The target was a bacterial protein of the RidA family.

Target sequence: MTIFTAIHPAGHSRPIGKYSPAVAVPIGAGRRLLFISGQVATDAGGAVLAPGDARAQTEIIFERLTSILHTAGGDLSALVSVVIYLRDIADFPAVSAVRNRVLAAPPPASTLVQVASLAEAGCVVEISGVAVIGEDGERG

Its binding site was a largely hydrophobic surface of β-strands, bordered by loops and helices. A 63-residue minibinder faced it with a four-stranded sheet.

Starting binder sequence: MALLARVVQTLIVLDKNGEPMRVIEIIDFYEDEDPDYVDVKVRVYDMDGNELQVTEKRVKVKR

None of these binders was made or assayed, and all structures and binding effects were computed. Each variant carried mutations in the binder and was compared with the baseline, the best design up to that point.

## Variant 1

The mutation was L to F at position 11, in strand 1, where leucine packed against target V83 and T111. The resulting binder was predicted to be about as tight as the baseline, which was kept. The ring reached V83 but lost T111, and binder L14 left target Q114, so the added bulk apparently brought no net benefit.

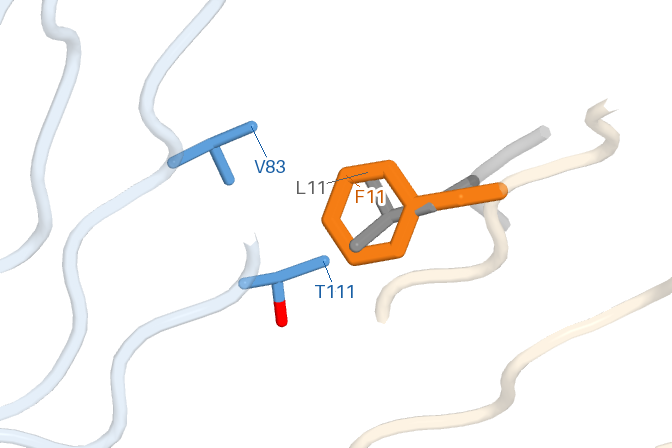
L to F at position 11 near target V83 and T111, with the old side chain gray, the new one orange and target residues blue. Here and below, any dashes link polar atoms that lie close in one sampled model; the text follows the consensus of the predictions, so the two can differ.

## Variant 2

V13, a strand 1 residue that only grazed target T111 and V113, was changed to T. With this mutation, the predicted hold on the target tightened greatly, and the variant became the baseline. Threonine hydrogen-bonded to the backbone of target L112. Binder I12 gained target V113, while binder L14 traded Q114 for I89 and formed a backbone hydrogen bond with L112. Adding a hydroxyl while keeping valine's shape probably anchored this stretch against the target strand.

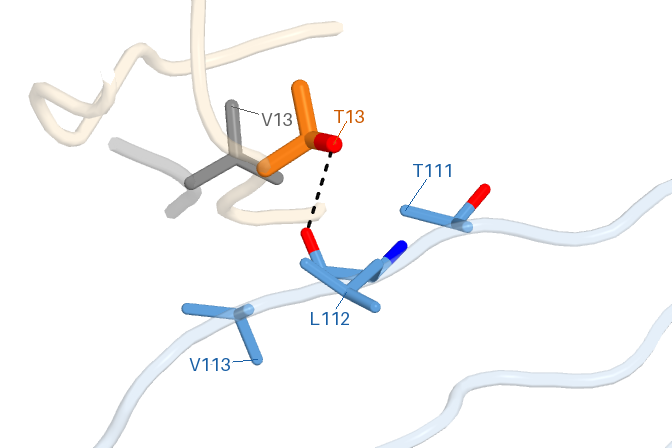
V to T at position 13, with target T111, L112 and V113.

## Variant 3

T to L at position 13 was combined with T to V at position 55, in strand 4. T13 had bonded to the target L112 backbone, and T55 had lightly touched target P107, P108 and A109. Due to these mutations, the modelled interaction was severely undermined. L13 packed against target T111 and V113, V55 against P108 and A109, and binder Q53 engaged A109 and S110. However, both hydrogen bonds to L112 disappeared. Losing that anchor was a plausible cause, although the mutations were not separated.

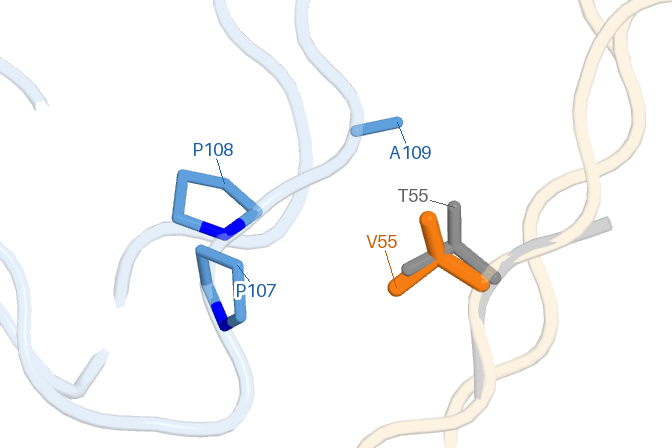
T to V at position 55, with target P107, P108 and A109.

## Variant 4

The mutation was L to Y at position 4, where strand 1 skimmed target I27, G28, A29 and R31. The resulting binder was predicted to be far looser than the baseline. Tyrosine packed against I27, A29 and R31, but binder I12 lost target V113 and binder F29 lost target V80. The ring may have shifted the sheet away from more valuable contacts.

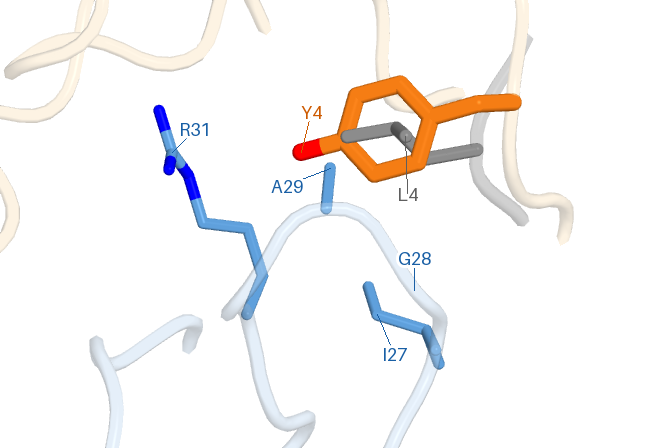
L to Y at position 4, with target I27, G28, A29 and R31.

## Variant 5

D34, a loop residue in marginal contact with target R31, was changed to L. The predicted hold loosened sharply. Leucine was equally marginal, while distant binder residues I12 and L14 lost contacts with target V113 and L112. The local contacts did not explain this; aspartate may have stabilized the loop or complemented the arginine's charge.

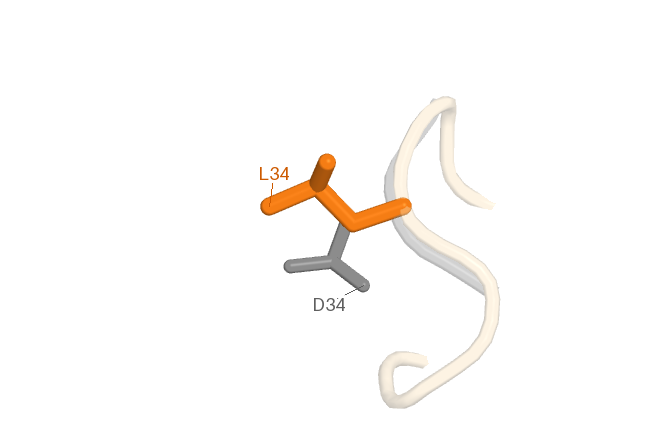
D to L at position 34, with no target residue close enough to be drawn.

## Variant 6

The mutation was L to F at position 4, where leucine lay loosely beside target I27, G28, A29 and R31. The modelled interaction was strongly undermined. Phenylalanine packed against I27 and R31, and binder E31 formed a salt bridge with target R31. However, binder A5 lost target I27, and T13 lost its bond to target L112. As with tyrosine, aromatic bulk here seemed to disturb the fit elsewhere.

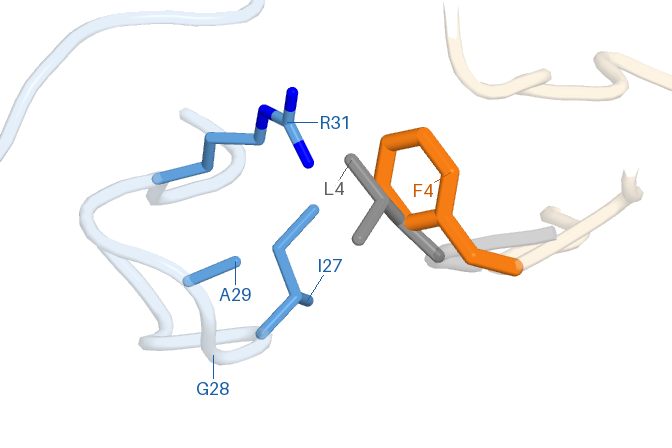
L to F at position 4, with target I27, G28, A29 and R31.

## Variant 7

F29, in strand 2, rested against target L33, V80 and V132 and was changed to K. The resulting binder was predicted to be far looser than the baseline, and it could not be placed reliably on the target. Replacing an aromatic ring with a charged side chain probably left this hydrophobic patch without a suitable partner.

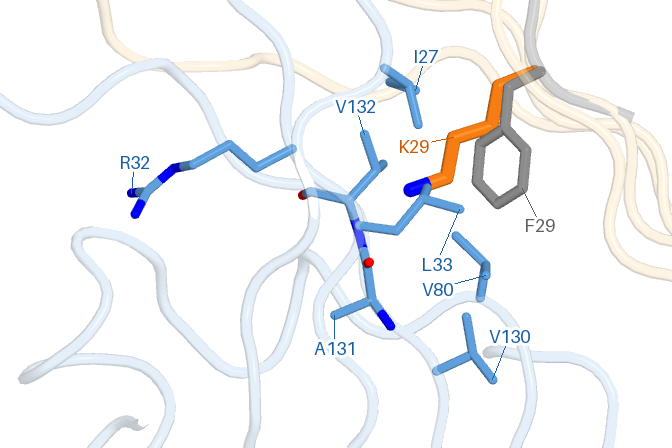
F to K at position 29, overlaid on the earlier design's pose, with target residues including L33, V80 and V132.

## Variant 8

The mutation was V to T at position 59, where strand 4 packed against target A78 and V132. The predicted hold loosened greatly. Threonine kept V132 but lost A78, and binder I12 and L14 lost contacts with target V113 and L112. Because the two side chains have similar shapes, the likely problem was a hydroxyl in nonpolar surroundings.

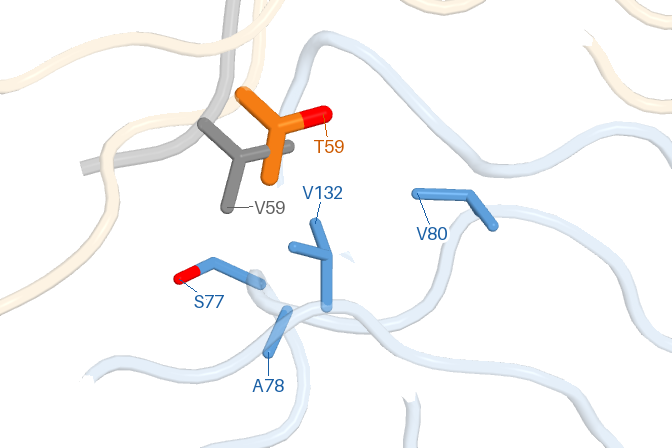
V to T at position 59, with target S77, A78, V80 and V132.

## Variant 9

L to P at position 14 was paired with T to V at position 55. L14 had packed against target I89 and L112 and shared a backbone hydrogen bond with L112, whereas T55 had only brushed target P107, P108 and A109. The modelled interaction was reinforced, and both mutations entered the baseline.

Proline, which lacks a backbone NH, kept only the packing against L112, and binder I12 lost target V113. V55 packed against A109, and binder Q53 bonded to the target S110 backbone. Proline's rigidity or valine's nonpolar surface may have outweighed the losses, but neither mutation was evaluated alone.

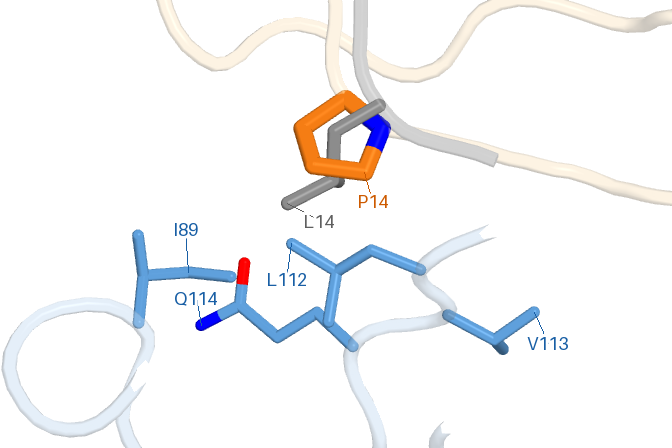
L to P at position 14, with target I89, L112, V113 and Q114.

## Variant 10

P14, which lay against target L112, was changed to M. The resulting binder was predicted to be looser than the baseline. Methionine contacted target Q114 instead, suggesting that a compact, rigid residue on L112 served better than a long, flexible one.

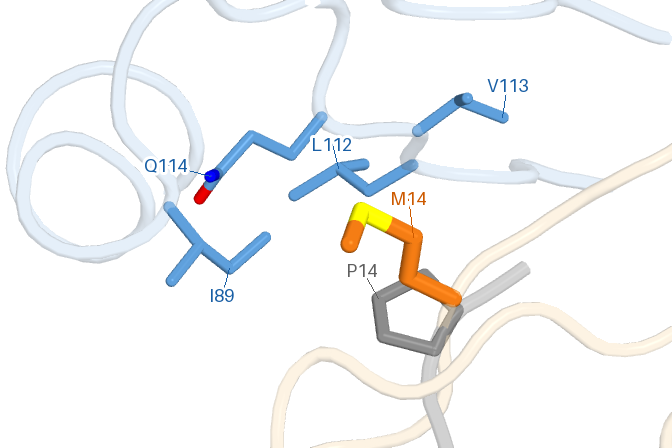
P to M at position 14, with target I89, L112, V113 and Q114.

## Variant 11

The mutations were P to D at position 14 and V to N at position 59. Proline had touched target L112, and valine had touched A78 and V132. The predicted hold loosened sharply. D14 scarcely reached target Q114, and binder T13 lost its bond to L112. N59 kept V132 and hydrogen-bonded to the backbone of target S77 and A78. These new bonds apparently could not compensate, though the loss could not be assigned to either mutation.

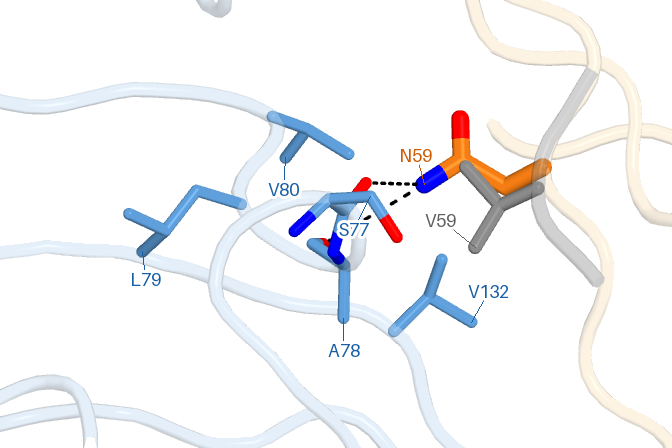
V to N at position 59, with target S77, A78, L79, V80 and V132.

## Variant 12

V55, which sat against target A109, was changed to I. The modelled interaction was essentially undisturbed, and the baseline kept valine. Isoleucine made the same contact, so its extra carbon seemed to be tolerated without finding a new partner.

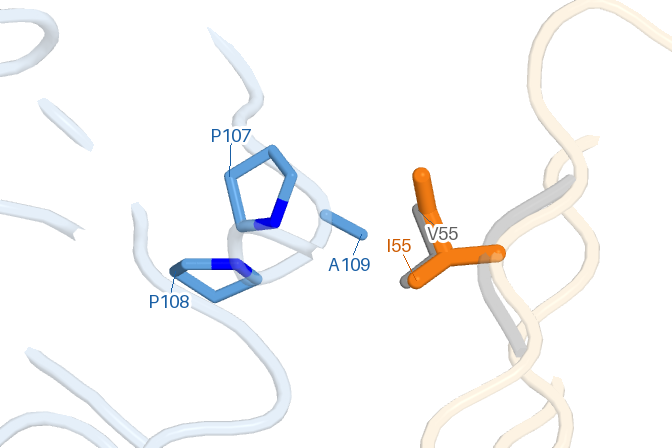
V to I at position 55, with target P107, P108 and A109.

## Variant 13

The mutation was V to L at position 40, where strand 3 packed against target V80. The resulting binder was predicted to be far looser than the baseline, with no dependable binding orientation. Leucine may have been too long for this central position, or less supportive of the strand than β-branched valine.

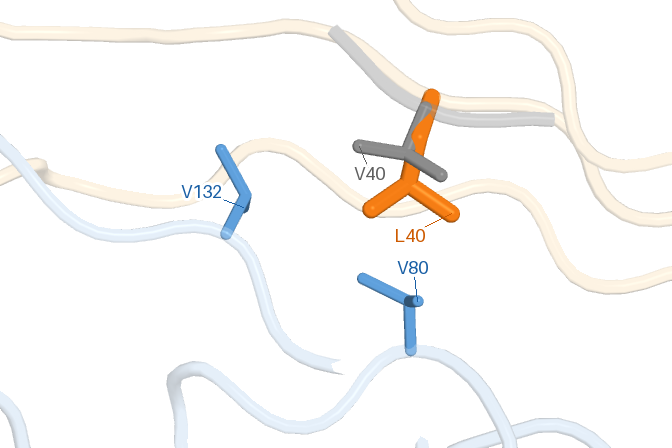
V to L at position 40, with target V80 and V132.

## Variant 14

L to F at position 11 was evaluated on the baseline now carrying T13, P14 and V55. Leucine still touched target V83 and T111. The predicted hold tightened, and this variant became the baseline. Phenylalanine covered V83, T111 and V113, and binder I27 gained target V80. The intervening mutations had probably positioned strand 1 so that the ring, neutral in variant 1, could span the patch.

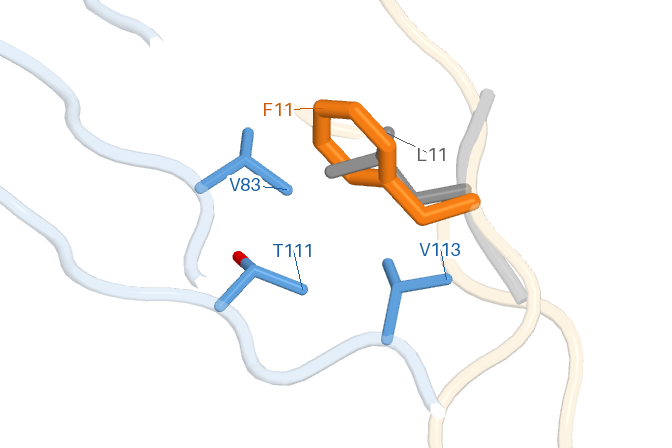
L to F at position 11, with target V83, T111 and V113.

## Variant 15

T13, hydrogen-bonded to the target L112 backbone, was changed back to V. The modelled interaction was undermined. Valine made only glancing contact with target T111, L112 and V113, supporting the inference that the hydroxyl was what mattered here.

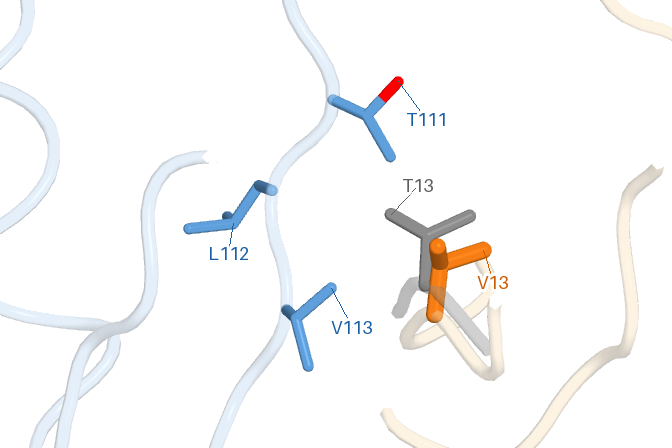
T to V at position 13, with target T111, L112 and V113.

## Variant 16

The mutation was F to S at position 11, where the ring covered target V83, T111 and V113. The resulting binder was predicted to be looser than the baseline. Serine hardly reached those residues, and binder I27 lost target V80. It was probably too small and polar for this patch.

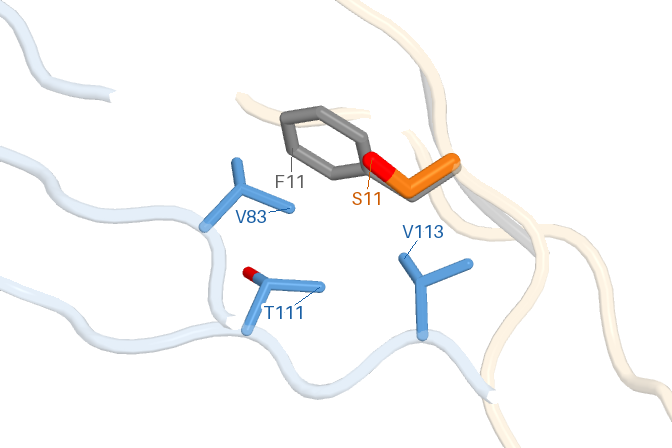
F to S at position 11, with target V83, T111 and V113.

## Best design and target preferences

Variant 14 was the best design overall. It carried F11, T13, P14 and V55 and was predicted to bind far more tightly than the starting binder, through a confidently modelled interface.

Final binder sequence: MALLARVVQTFITPDKNGEPMRVIEIIDFYEDEDPDYVDVKVRVYDMDGNELQVVEKRVKVKR

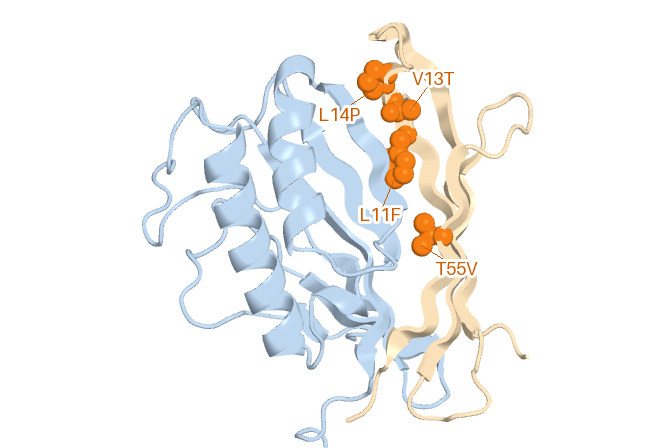
The final complex, with the target pale blue, the binder pale orange and side chains differing from the start as orange spheres.

The predictions favored a hydrophobic center, with binder F29 on target L33, V80 and V132, V40 on V80, and V59 on A78 and V132. Along strand 1, they favored threonine at position 13 to bond with the target L112 backbone, proline over methionine at 14 and, in that setting, phenylalanine at 11 over target V83, T111 and V113. Valine and isoleucine at 55 suited target A109 about equally. Polar contacts from binder E25 to target S81, P35 and Y37 to R31, and K57 to the backbone of S77, L79 and P106 were present in both the starting and final designs, but these positions were never varied.

The predictions disfavored charge at binder position 29, polarity at 59, serine at 11, nonpolar residues at 13, aromatic rings at 4, and leucine at 34 or 40. Added local contacts were not favored when they cost the packing on target V80 or the anchor on L112.